# Minibinder design against a nuclear transport factor 2 family protein

The target was a nuclear transport factor 2 family protein from Actinomycetota.

Target sequence: MQLTDGDRIRGLLGTYCRLIDAGDFAGVGALMADAVLRAEDGTPLATGAAEVERLYAGLVRLHEDGTPGTQHVVANTAFAEPAADGSVVATSAYLVFQAVAAVPLQPIVTGTYVDTFAPDHGGIGWHFAERRFGVGRSGVLDHHLTIEL

Starting binder: MSREEAMAQARELFEKIVGMSPEEIQRFLREVAEAVRRKERNGESSSDDGDASPDAIIYLALWFI

All structures and binding outcomes here were predicted by computation, and none was measured in an assay.

## Trial 1

With M7→E, R37→K and W63→F in the binder, the modelled interaction got weaker. M7 had rested against target E40 and D41, so glutamate put like charges together, a plausible penalty. K37 lost a hydrogen bond to the target's E148 backbone, and F63 no longer reached target A39.

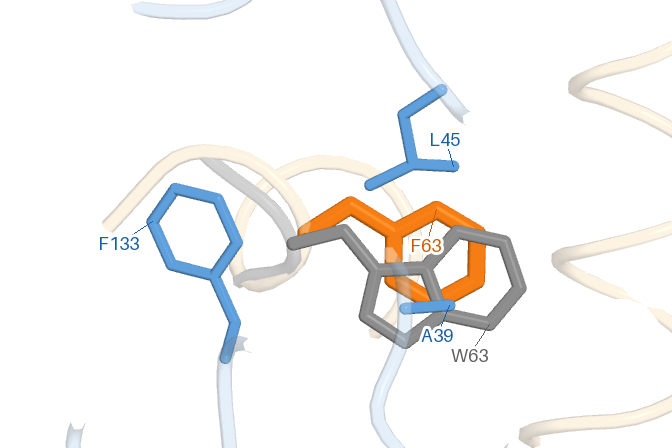
W63→F near target A39, L45 and F133, with the old side chain gray, the new one orange and target residues blue. Each close-up shows one of several predicted models, with close polar atoms joined by dashes; a bond that most other predictions lack is treated as absent in the text.

## Trial 2

M20→K and P54→K strengthened the modelled interaction, and this design became the current lead. K54, in helix 3, lay against target L149, which proline had only grazed, while position 20 lost its backbone hydrogen bond to target R54. The added packing may have helped, but neither replacement was tested alone.

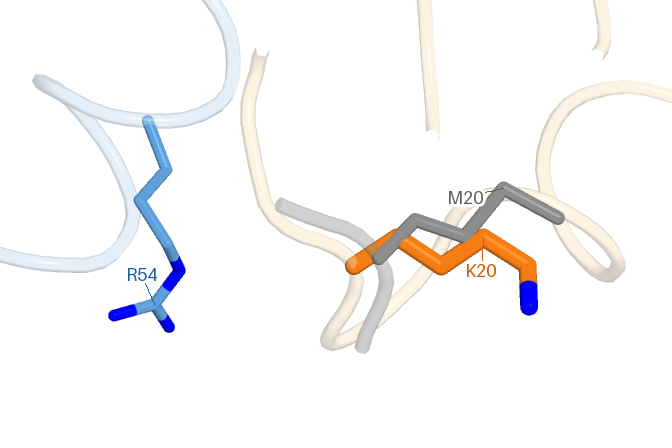
M20→K beside target R54.

## Trial 3

R11→E and P22→D made the modelled interaction much weaker, leaving no reliable binding pose. R11 had formed a salt bridge with target D41, which glutamate would probably repel. P22, in helix 2, had contacted target R54 and A57.

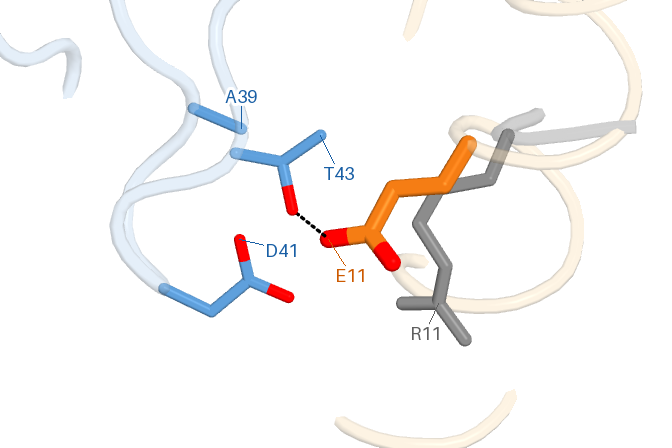
R11→E with target A39, D41 and T43.

## Trial 4

The modelled interaction weakened with R3→Q, I17→T and L62→I. Q3 gave up the salt bridge to target E40, and T17 traded packing against target L55 for a backbone hydrogen bond to target R54. I62 kept leucine's partners. No single cause could be separated out.

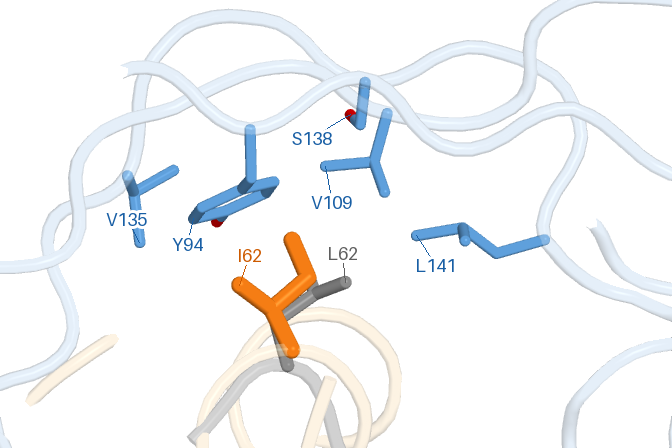
L62→I among target V109, V135 and L141.

## Trial 5

R3→I and I58→R left the modelled interaction about the same and were not kept. Position 3 lost its bonds to target E40 and V135, while R58 reached target L141 as well as L149. Either R3 was dispensable or the new contact offset its loss.

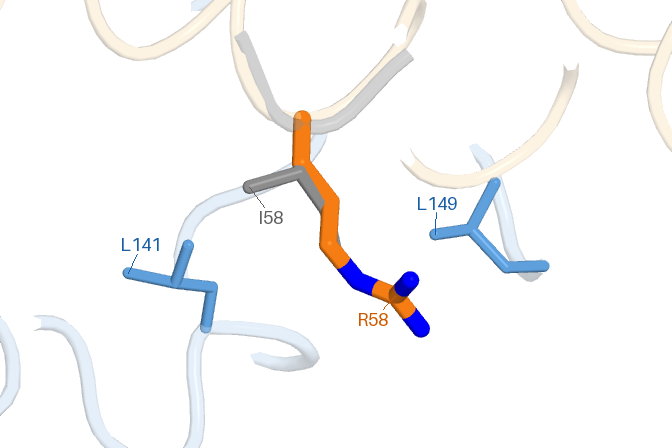
I58→R with target L141 and L149.

## Trial 6

After Y59→F and L60→Q, the modelled interaction was much weaker, and the binder could not be placed with confidence. These helix 3 residues had touched target V135 and L59, respectively. Polar glutamine may have suited that nonpolar setting poorly, though losing the tyrosine hydroxyl could also have mattered.

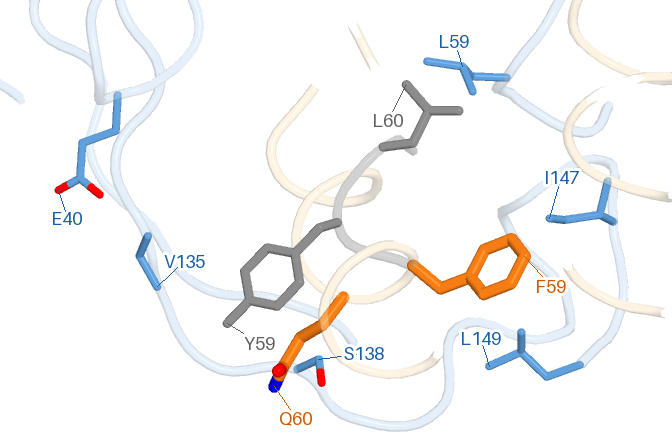
Y59→F and L60→Q near target E40, L59 and V135.

## Trial 7

F14→I together with I65→V weakened the modelled interaction. I14 kept target L45 but lost target L55. At the binder's C terminus, V65 retained its backbone hydrogen bonds but fell short of target V96 and H144, suggesting that valine underfilled this pocket.

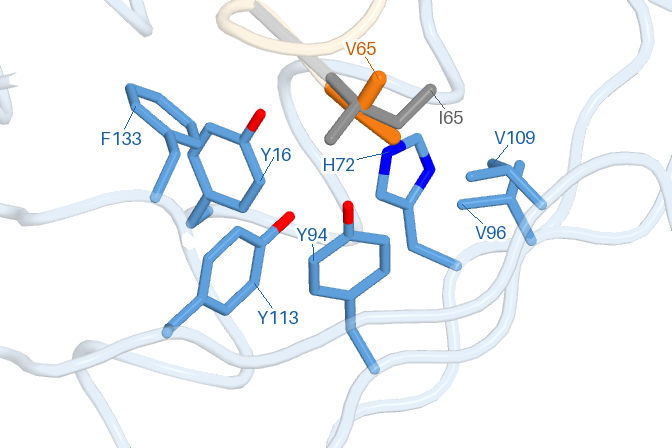
I65→V among target Y16, Y94, V96, V109 and Y113.

## Trial 8

I57→V and L60→R gave a much weaker modelled interaction and no dependable pose. I57 had nestled against target I147 and L149, and L60 against target L59. As in trial 6, a polar side chain at position 60 was a plausible cause, although it was not isolated.

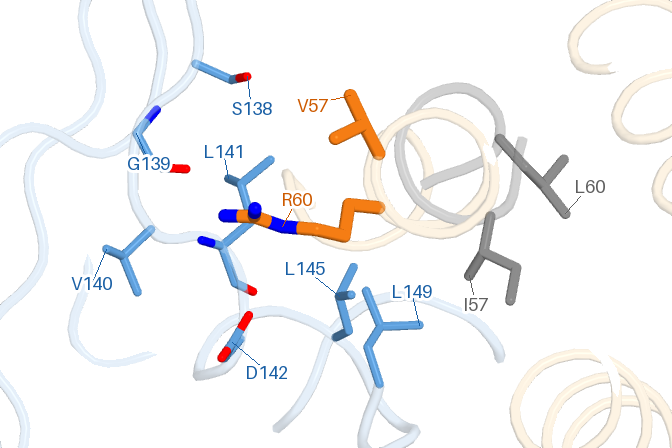
I57→V and L60→R laid onto the earlier design's pose, near target L141, L145 and L149.

## Trial 9

Combining I17→V, R37→K and W63→F made the modelled interaction weaker. V17 only brushed target L55 and F63 lost target A39, while K37 preserved arginine's contacts. These modest changes did not clearly explain the result.

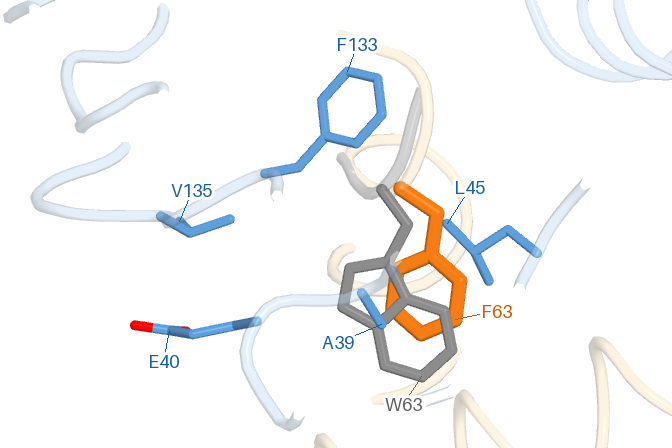
W63→F with target A39, E40, L45 and V135.

## Trial 10

With F14→N and I65→Q, the modelled interaction got stronger, and both replacements entered the current lead. N14 hydrogen-bonded to the target's L45 backbone. Q65 kept its backbone bonds to target Y16 and Y113, added one to target H72, and also hydrogen-bonded to target H144. Amides can both donate and accept hydrogen bonds, which probably suited one or both sites.

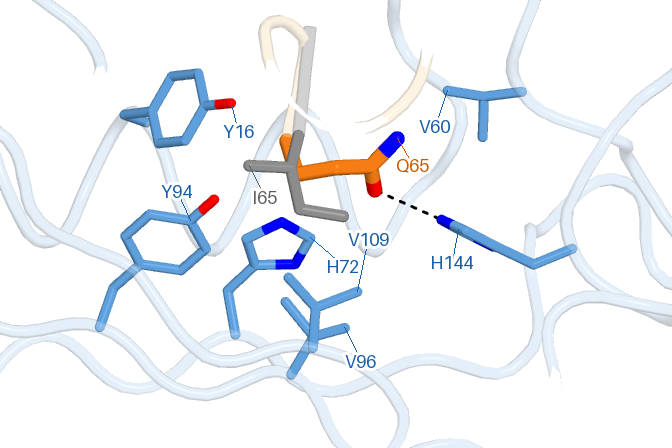
I65→Q among target Y16, H72, Y94 and H144.

## Trial 11

R37→K and W63→F made little difference to the modelled interaction, so the current lead stayed. K37 drew back from target E148 and L149. F63 lost tryptophan's hydrogen bond to target E40 but still lay against target A39 and L45. This tolerance hinted that the accompanying replacements mattered in trials 1 and 9, although the parent designs differed.

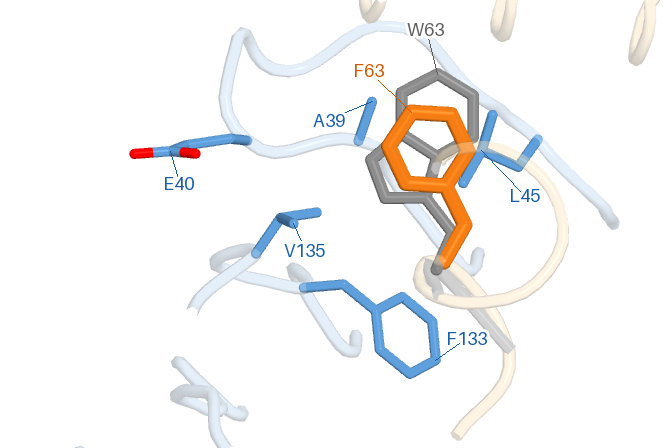
W63→F beside target A39, E40, L45, F133 and V135.

## Trial 12

The modelled interaction became weaker with M7→Q and Q65→V. Q7 scarcely reached target E40, and V65 lost the hydrogen bonds to target H72 and H144 while gaining contact with target V96. Together with trial 7, this suggested that valine served the pocket poorly.

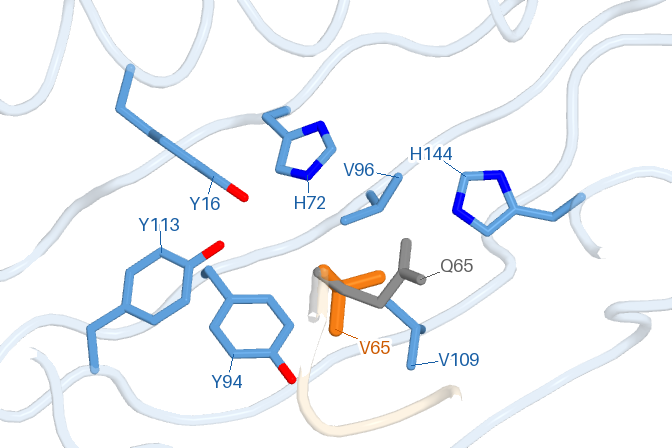
Q65→V with target H72, V96 and H144.

## Trial 13

Q26→M, L29→Q and R37→A weakened the modelled interaction greatly, and no trustworthy pose emerged. In helix 2, Q26 and R37 had hydrogen-bonded to the target backbone at A57 and E148, which the new side chains could not do. Position 29, previously against target I147, also turned polar. Any of these changes could have loosened the helix's hold.

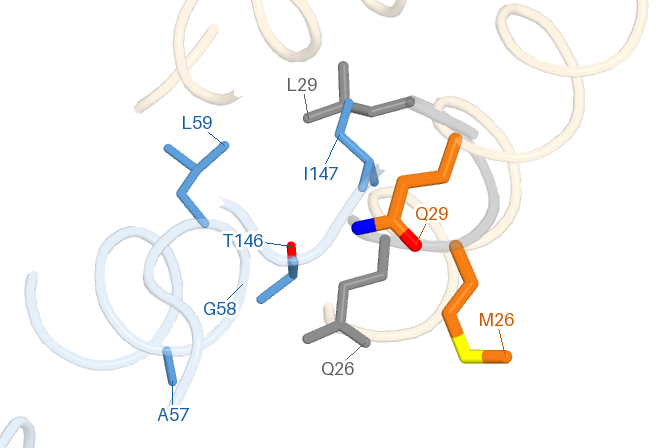
Q26→M and L29→Q superimposed on the earlier design's pose, near target A57, G58, T146 and I147.

## Trial 14

Following Q26→Y, Y59→L and A61→W, the modelled interaction got much weaker. Neither Y26 nor L59 of the binder held a stable contact, so the hydrogen bond to target A57 disappeared. W61 touched target L59, L141, H144 and L145, but its bulk may have displaced neighbouring binder residues.

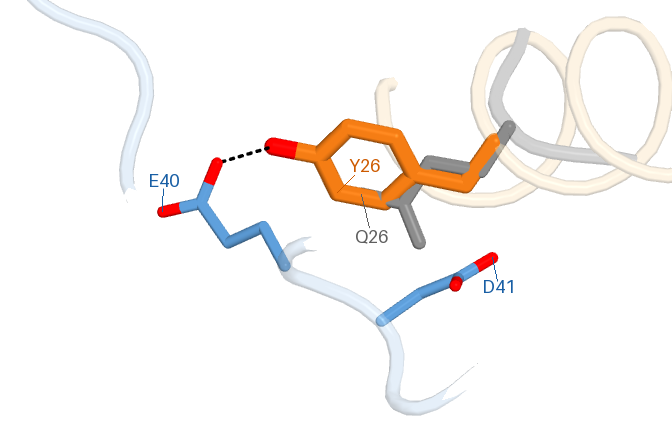
Q26→Y near target E40 and D41, with the old binder laid onto the new pose.

## Trial 15

N14→A and L62→Q left the modelled interaction much weaker. A14 lost the hydrogen bond to the target's L45 backbone, and nearby contacts with target E51, R54 and L55 vanished. Q62 gained hydrogen bonds to target Y94 and G136, but placing its amide against nonpolar target V109 and V135 may have been costly.

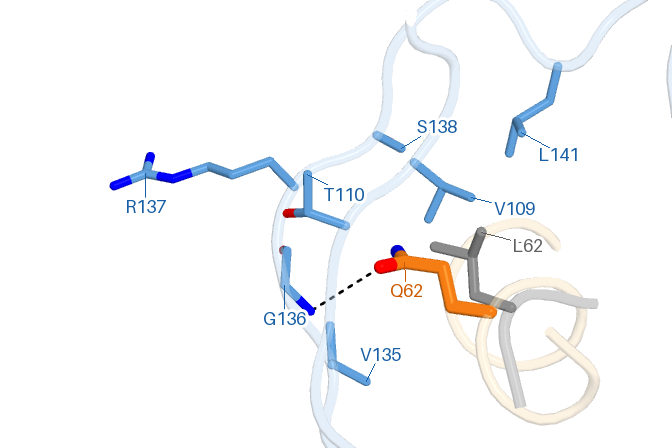
L62→Q among target V109, V135, G136 and S138.

## Trial 16

The modelled interaction was essentially unchanged by F28→Y and A35→D, which were not kept. Neither helix 2 position engaged the target consistently before or after, which probably explained the tolerance.

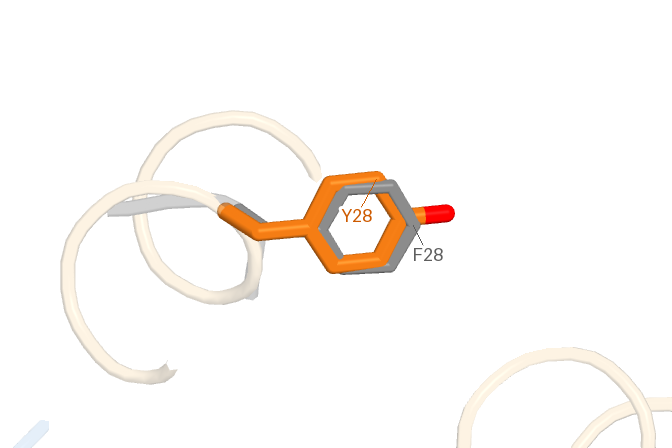
F28→Y, with no target residue near enough to draw.

## Trial 17

R11→L, I17→G and R30→Y weakened the modelled interaction. The replaced positions lost, respectively, a salt bridge to target D41, packing against target L55 and a hydrogen bond to the target's T146 backbone. The salt bridge from binder R3 to target E40 also went. Flexible glycine may additionally have destabilized helix 1.

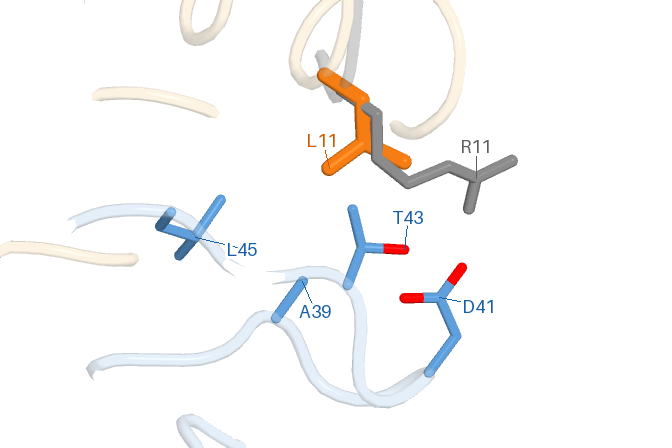
R11→L near target D41, T43 and L45.

## Trial 18

With R11→L, A61→L and F64→Y, the modelled interaction held about steady, and the current lead was retained. L11 again lacked the salt bridge to target D41, while L61 added contacts with target L59 and I147, possibly compensating. Y64 kept all of phenylalanine's partners.

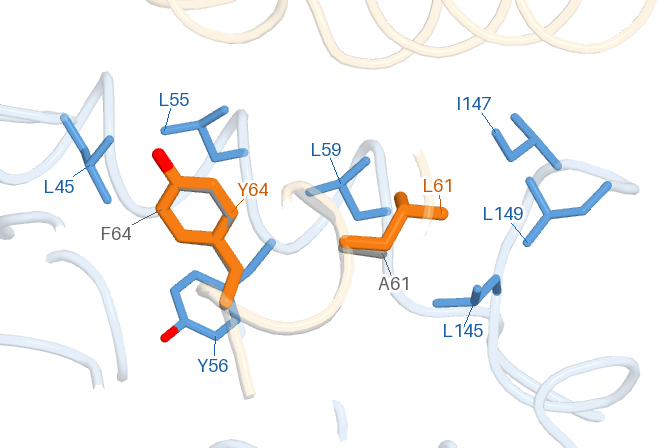
F64→Y and A61→L among target L45, Y56, L59, L145 and I147.

## Trial 19

The binder replacements I17→V, V36→G and E40→H made the modelled interaction stronger and were kept. V17 only skimmed target L55, and binder positions 36 and 40 had no lasting target contact before or after, so their own contacts did not explain the gain. Elsewhere, binder Q26 added a hydrogen bond to the target's G58 backbone and touched target I147, perhaps reflecting a small shift in fit.

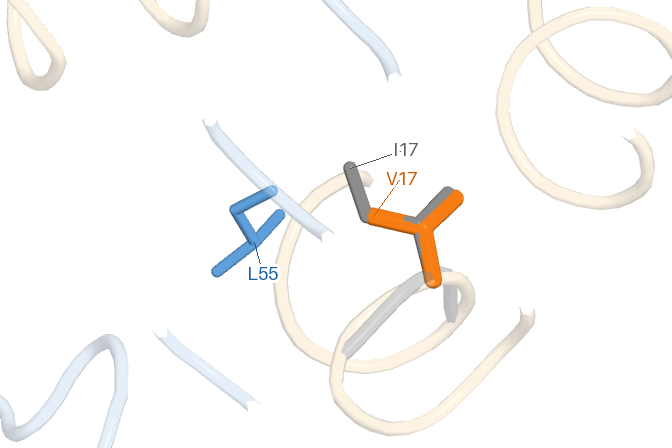
I17→V beside target L55.

## Final design and what the predictions favored

The best design came from trial 19, with a modelled interaction much stronger than at the start. It carried F14→N, I17→V, M20→K, V36→G, E40→H, P54→K and I65→Q.

Final binder: MSREEAMAQARELNEKVVGKSPEEIQRFLREVAEAGRRKHRNGESSSDDGDASKDAIIYLALWFQ

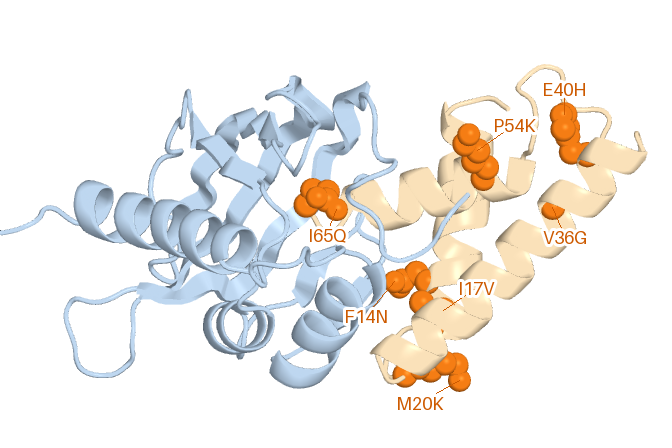
The final complex, with the target pale blue, the binder pale orange and side chains that differ from the start as orange spheres.

The predictions favored a nonpolar centre combined with well-placed hydrogen bonds, though replacements always came in groups, so single-position preferences remained inferences. Binder I57, L60, L62, W63 and F64 covered hydrophobic target residues, including L45, L59, V109, V135 and L149, with aromatic alternatives tolerated at 63 and 64. Binder Y59 and K54 added contacts with target V135 and L149. Amides suited binder positions 14 and 26, facing the target backbone, and position 65, beside target H72 and H144. Binder R3 and R11 paired with target E40 and D41, although neither salt bridge appeared indispensable.

The predictions disfavored designs with acidic residues at binder positions 7 or 11, polar residues at 60 or 62, valine at 65, or side chains at 14 or 26 that gave up the hydrogen bonds to the target backbone.